Nanobody replacements at the strand face of PqqD

A tyrosine stood out from a strand of the target, coenzyme PQQ synthesis protein D (PqqD) from Cyanobacteriota. Hydrophobic side chains surrounded it, and a nearby helix carried two glutamates. The binder was a nanobody, numbered here sequentially rather than by an antibody scheme. All structures and binding outcomes were computed, and none was measured.

Target sequence: MSLTTTISTNTTVVATPEQVSSDLAGESVILNLKTGMYFGLNEVGASIWNLLQQPRSVKDICDQILDQYEVESDQCEQDVLRLLNELVESDLIEIKDVATA

Starting nanobody: QVQLQESGGGLVQAGGSLRLSCAASGNTSSIYIWGWYRQAPGKEREFVAGIRGDVITLYADSVKGRFTISRDNAKNTVYLQMNSLKPEDTAVYYCAVSNTSDRRVSPEYFYWGQGTQVTVSS

Backbone model:
Amino acid sequence: MSLTTTISTNTTVVATPEQVSSDLAGESVILNLKTGMYFGLNEVGASIWNLLQQPRSVKDICDQILDQYEVESDQCEQDVLRLLNELVESDLIEIKDVATA
Amino acid sequence: QVQLQESGGGLVQAGGSLRLSCAASGNTSSIYIWGWYRQAPGKEREFVAGIRGDVITLYADSVKGRFTISRDNAKNTVYLQMNSLKPEDTAVYYCAVSNTSDRRVSPEYFYWGQGTQVTVSS
Repeated sequence: MSLTTTISTNTTVVATPEQVSSDLAGESVILNLKTGMYFGLNEVGASIWNLLQQPRSVKDICDQILDQYEVESDQCEQDVLRLLNELVESDLIEIKDVATA
Repeated sequence: QVQLQESGGGLVQAGGSLRLSCAASGNTSSIYIWGWYRQAPGKEREFVAGIRGDVITLYADSVKGRFTISRDNAKNTVYLQMNSLKPEDTAVYYCAVSNTSDRRVSPEYFYWGQGTQVTVSS
């Protein structure tokens, strides 16, 4: 079985339970309880993080952000993937089953 | 260069209260994250409470509802009000600050205080 470290639109992700987070005025902060690292989020990032409290595909995340914000589809996907990769690098989200393309 | 001076530790009976203070001096205008951490003998240092950007507070589950972090910008001081103290709260408590607003901030880049002992007797 091949494991991928690359997140694609078919990938499912979810927030790790080993964190605490809080939000105010459209911003959020997450603290990784295992590493002690702080991760700050702007308004769009906070919206994505809230979706990640349940397992979500990247496509589902993008669709919901496109419904809520005035952005182009390609820009949305790029921004979502960039944030998700940063969250993986920070051990704040877990990648679930790798979906076949 | 930031220097931190902690105070307010001591011995208290279970159920009691203490307020810790951490005063910052030096190049303080860029401090963006304030935090309290603790380390009991033989254990790893653990997060207790933090403030990011003056307003967003975070708490470890073990202290939620009992401890309150607050900040006095005029004094460059952060406080930790500790109520309903338990023997398991016994530890050296450290103040830590970060002077960057970067999205990711690791604790190895914080400025740290020397620590203040809190001992809760049963």

Each mutant was made from the running best, initially the starting nanobody, and compared with it.

D54S replaced a CDR2 aspartate that had no steady contact with the target. The mutant was predicted to be about as able to bind, and was not kept. Serine made no steady contact either, so the charge seemed to matter little here.

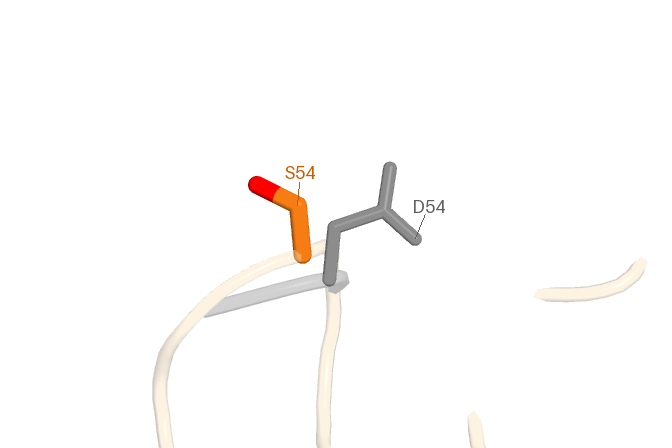
D54S, with no target residue near enough to draw; close-ups show old side chains in gray, new ones in orange and target residues in blue. In every panel, a dashed line is a polar contact in that particular model; the text follows the consensus of the predictions, so the two can differ.

L58W replaced a CDR2 leucine that lay against target V20, S21, S22, V29 and Y38. The mutant showed greatly reduced binding in the model and was dropped. It could not be placed reliably on the target, perhaps because the indole did not fit a space that suited leucine.

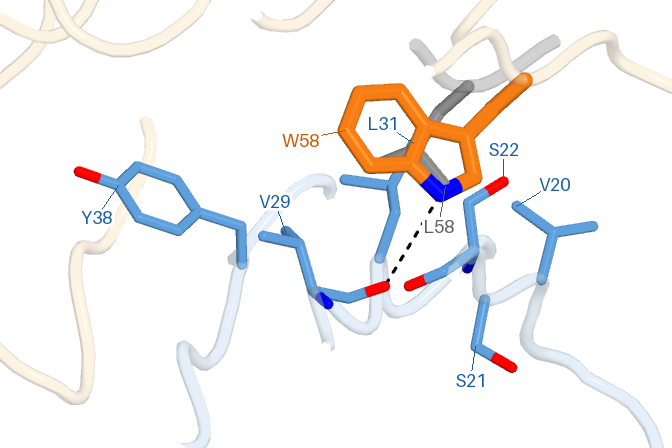
L58W with target V20, S21, S22, V29, L31 and Y38.

W34M replaced a CDR1 tryptophan that only grazed target Y38. Predicted affinity was similar, and the running best stayed. Methionine had no steady contact. Binder R52 gained a salt bridge to target E27, while binder I56 and R103 lost packing against target S28 and E86 respectively, changes that may have offset each other.

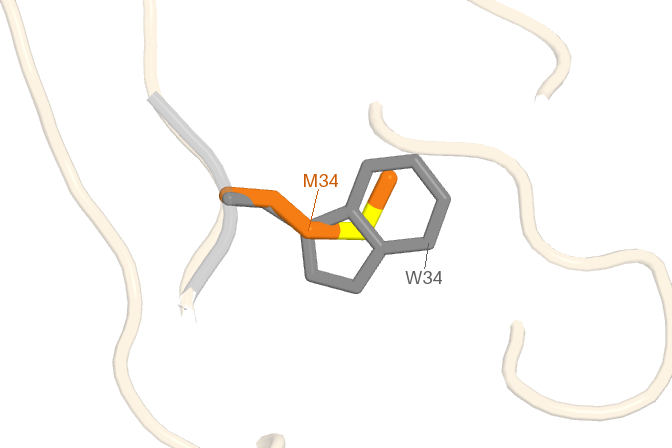
W34M, with no target residue near enough to draw.

G50P replaced a CDR2 glycine at the fringe of target Y38. It impaired predicted binding and was discarded. No dependable pose emerged. Proline restricts the backbone and lacks an amide hydrogen, and either property could have disturbed the start of CDR2.

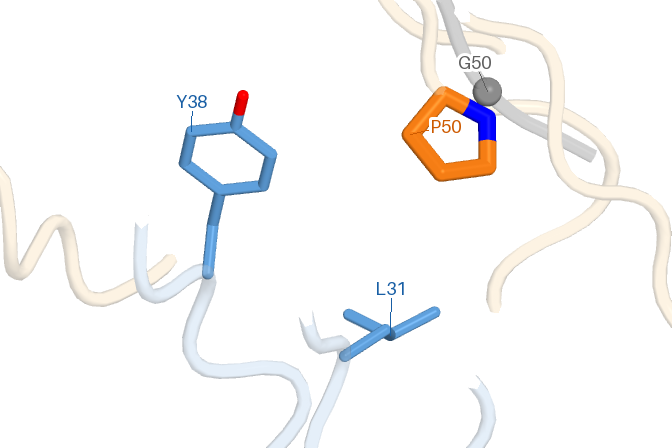
G50P with target L31 and Y38.

F110N replaced a CDR3 phenylalanine that rested on target Y38. The mutant was expected to be less able to bind and was not kept. Its placement was uncertain, but a small polar amide would probably cover the tyrosine less well than a ring.

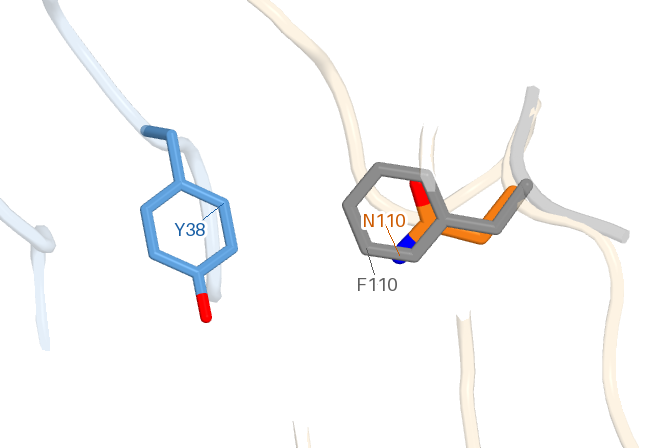
F110N with target Y38.

R52Y/I56M changed two CDR2 residues: the arginine had touched target V29, and the isoleucine target S22, E27, S28 and V29. The mutant showed improved binding in the model and became the running best. Binder Y52 reached both V29 and Y38 of the target, and M56 lay along target L24, S28 and V29, while binder R103 lost its packing against target E86. An aromatic ring and a flexible nonpolar chain plausibly suited this hydrophobic patch, though their contributions could not be separated.

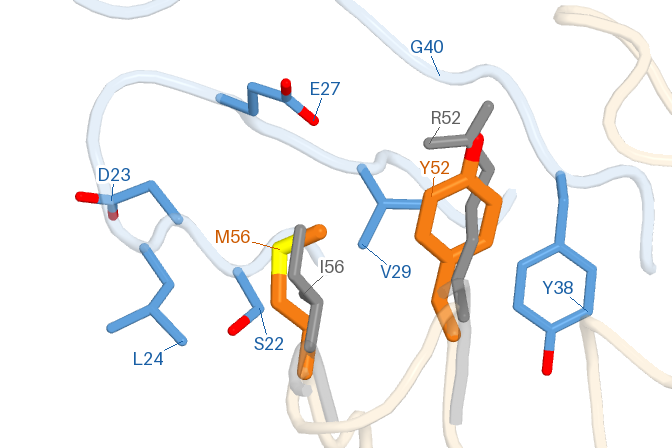
R52Y/I56M with target S22, D23, L24, E27, V29, Y38 and G40.

T28I/D54S/V55G replaced a CDR1 threonine and a CDR2 aspartate, both without steady contacts, and a CDR2 valine that leaned on target L24. Predicted affinity was higher, and all three were carried forward. Binder I28 stayed off the interface, while S54 and G55 only brushed target L24, so contacts did not explain the gain. Glycine may have eased the CDR2 turn, but it was not tested alone.

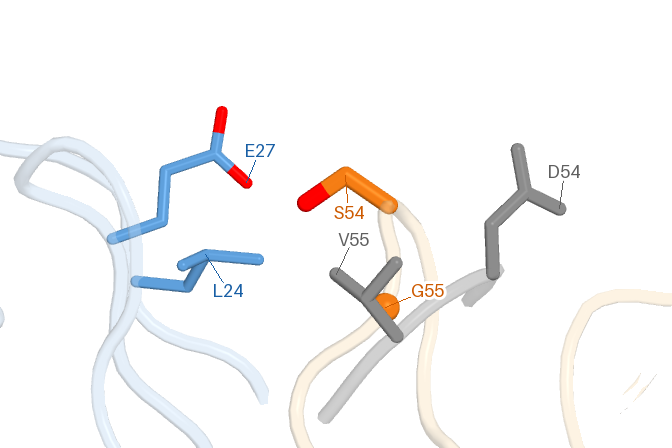
D54S and V55G with target L24 and E27.

S106Y replaced a CDR3 serine in slight contact with target M37. It severely impaired predicted binding and was dropped. The complex could not be modelled with confidence, possibly because the ring crowded the loop against the target.

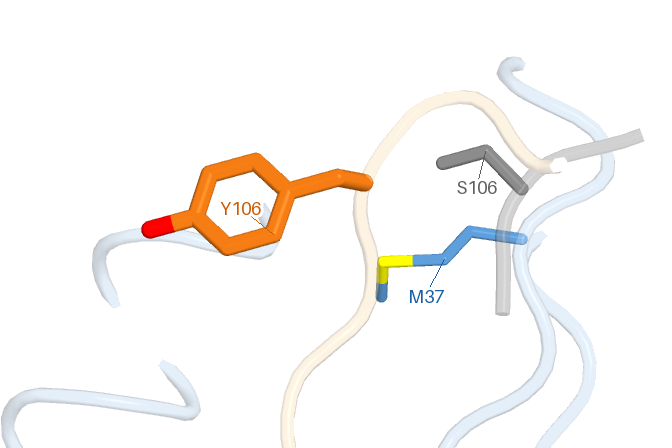
S106Y, overlaid on the earlier design's pose, with target M37.

S54T/R104Y/S106G replaced the two serines that grazed target L24 and M37, and a CDR3 arginine that lay on target M37 and F39 and formed a salt bridge with E89. The mutant was predicted to be far less able to bind and was discarded. No reliable pose was found. A ring at 104 or a looser backbone at 106 might have unsettled CDR3, but no single replacement could be blamed.

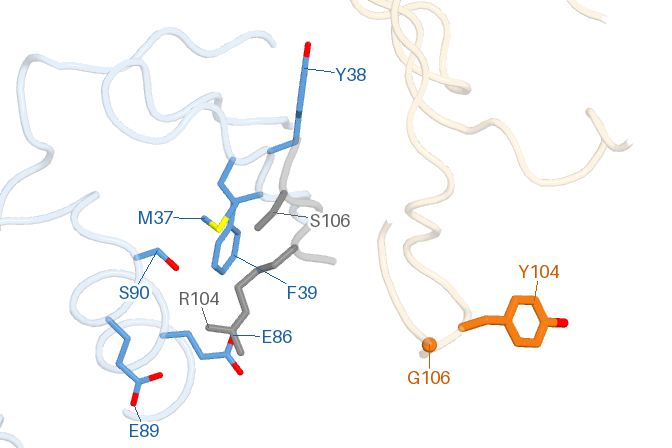
R104Y and S106G, overlaid on the earlier design's pose, with target M37, Y38, F39, E86, E89 and S90.

G50I/Y52V/M56R changed three CDR2 residues. The glycine had skimmed target Y38, the tyrosine had touched target V29, Y38 and G40, and the methionine had spanned target S22 to L24 and E27 to V29. The mutant showed much weaker binding in the model and was not kept. Its position on the target was unresolved. Added bulk at 50, a lost ring at 52 and a charge at 56 could each have contributed.

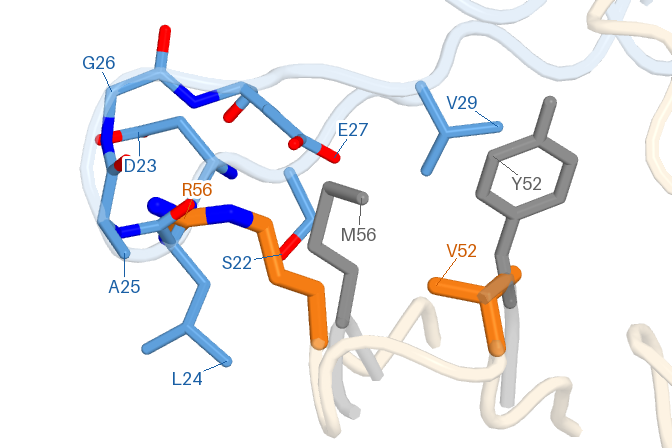
Y52V and M56R, overlaid on the earlier design's pose, with target S22 to E27 and V29.

L58H replaced the leucine seated among target V20, S21, S22, V29 and Y38. Predicted affinity was far lower, and the running best stayed. As with tryptophan, no trustworthy pose emerged, suggesting that this spot preferred a compact aliphatic side chain to a flat ring.

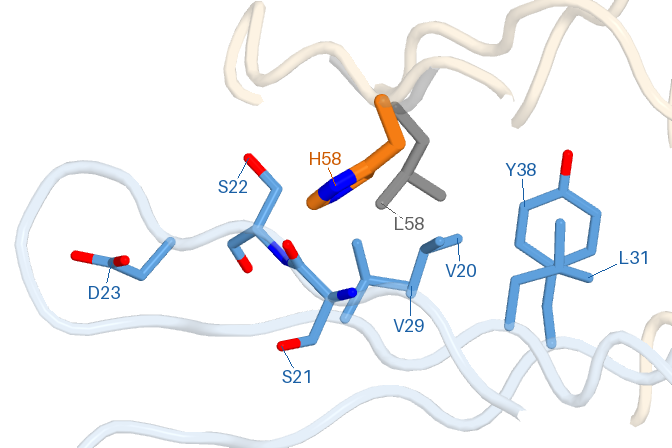
L58H, overlaid on the earlier design's pose, with target V20 to D23, V29, L31 and Y38.

R104V replaced the arginine that contacted target M37, F39 and E89. It hardly moved predicted binding and was not carried forward. Valine still touched target F39, and binder P107 picked up target M37. The salt bridge therefore seemed dispensable, at least with this nonpolar packing in place.

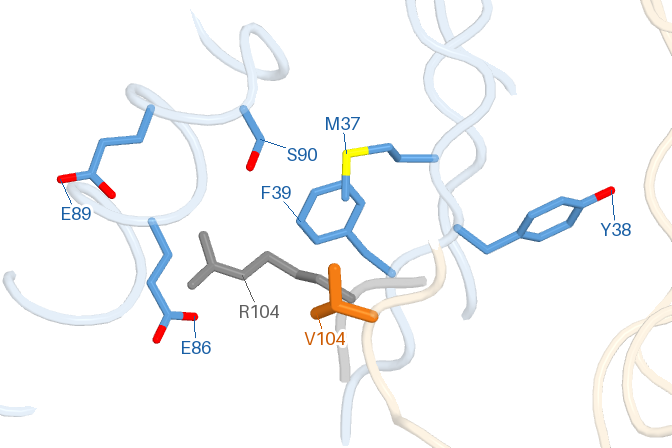
R104V with target M37, Y38, F39, E86, E89 and S90.

Y52F removed the hydroxyl from the tyrosine lying against target V29, Y38 and G40. The mutant was expected to be much less able to bind and was dropped. Phenylalanine kept V29 and Y38 but not G40. Binder F47 and P107 gained target V20 and T35 respectively, and binder R104 lost target M37. The hydroxyl apparently mattered, though it had shown no hydrogen bond to the target, and these small shifts did not explain so large a loss.

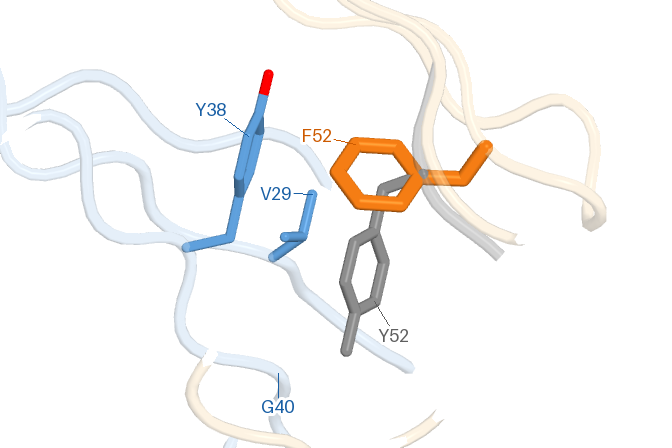
Y52F with target V29, Y38 and G40.

I33M replaced a CDR1 isoleucine that sat against target Y38. The mutant showed improved binding in the model and became the running best. Methionine kept that contact, and binder Y32 joined it as L58 gave it up. Binder S98 gained a hydrogen bond to target Y38, and framework Y37 gained one to the backbone of target G36. The unbranched chain may have let its neighbours settle more closely around the target's tyrosine.

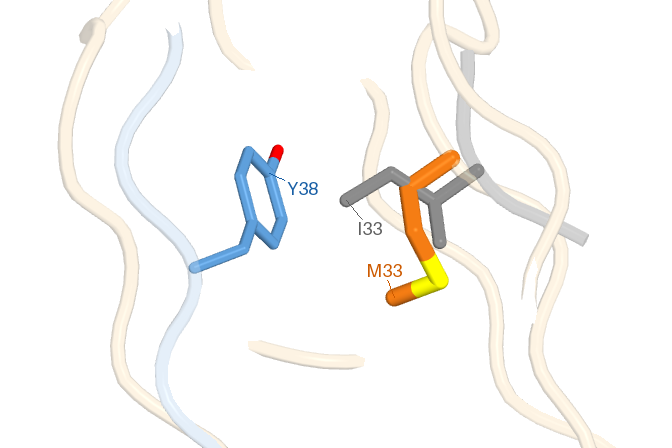
I33M with target Y38.

M33V shortened the new methionine on target Y38. Predicted affinity was lower, so methionine stayed. Valine still touched Y38, and binder Y52 and L58 regained target G40 and Y38 respectively. However, binder Y32 left target Y38, binder Y37 lost its hydrogen bond, and binder M56 left target S22. Valine, like isoleucine, branches near the backbone, which may have hindered the closer fit.

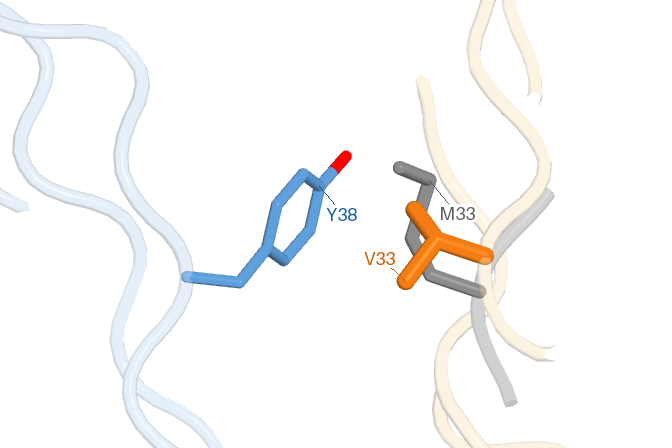
M33V with target Y38.

Y52Q/S54D replaced the tyrosine on target V29 and Y38 and the serine at the edge of target L24 and E27. The pair greatly impaired predicted binding and was discarded. Glutamine only brushed target V29, and aspartate put a negative charge near target E27. Binder Y37 lost its hydrogen bond, while binder F47 gained target V20. Lost ring packing was a likely cause. Repulsion may have added to it, although aspartate and serine had been interchangeable in the starting design.

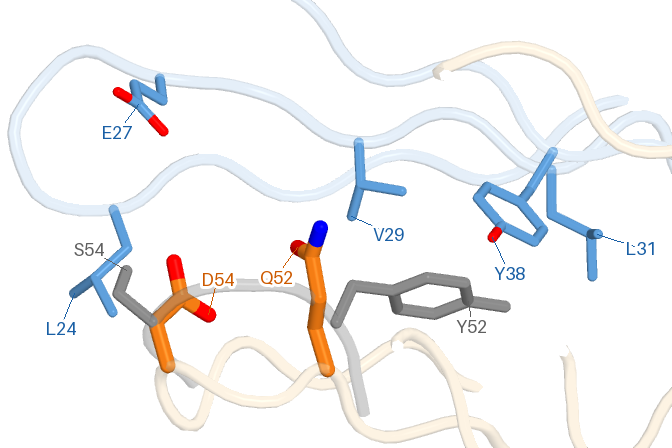
Y52Q/S54D with target L24, E27, V29, L31 and Y38.

Y109E replaced a CDR3 tyrosine that had no steady target contact. The mutant was predicted to be better able to bind and became the running best. Glutamate made no steady contact either, so its contacts offered no explanation. An indirect effect on the loop was possible.

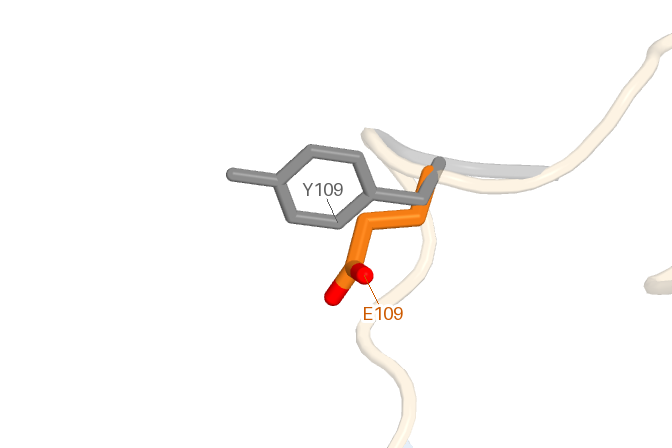
Y109E, with no target residue near enough to draw.

The best design overall carried T28I/I33M/R52Y/D54S/V55G/I56M/Y109E. It had a confidently modelled interface and far better predicted binding than the start.

Final nanobody: QVQLQESGGGLVQAGGSLRLSCAASGNISSIYMWGWYRQAPGKEREFVAGIYGSGMTLYADSVKGRFTISRDNAKNTVYLQMNSLKPEDTAVYYCAVSNTSDRRVSPEEFYWGQGTQVTVSS

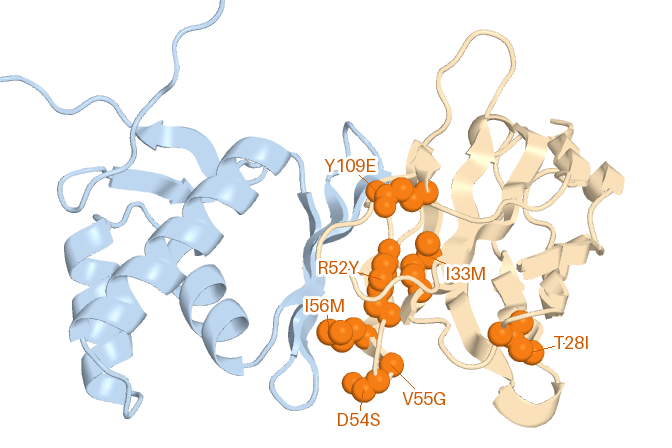
The final complex, with the target in pale blue, the binder in pale orange and side chains that differ from the start as orange spheres.

The predictions favored a binder that enclosed target Y38, using Y32, M33, Y52, V105 and F110, with a hydrogen bond from S98. Methionine was preferred to isoleucine or valine at binder position 33, tyrosine to phenylalanine at 52, and phenylalanine to asparagine at 110. The target stretch from V20 to L31 suited nonpolar side chains: leucine at binder position 58, with M56 and framework F47 alongside.

Hydrogen bonds involving backbone atoms joined binder T57, R103, V105 and Y37 to target S22, G40, Y38 and G36 respectively. Binder R103 and R104 paired with target E86 and E89, although R103 was never varied and valine served about as well at 104. The predictions argued against rings at binder positions 58 and 106, proline at 50 and the loss of tyrosine at 52. Less certainly, since these came only in combinations, they also argued against bulk at 50 and arginine at 56.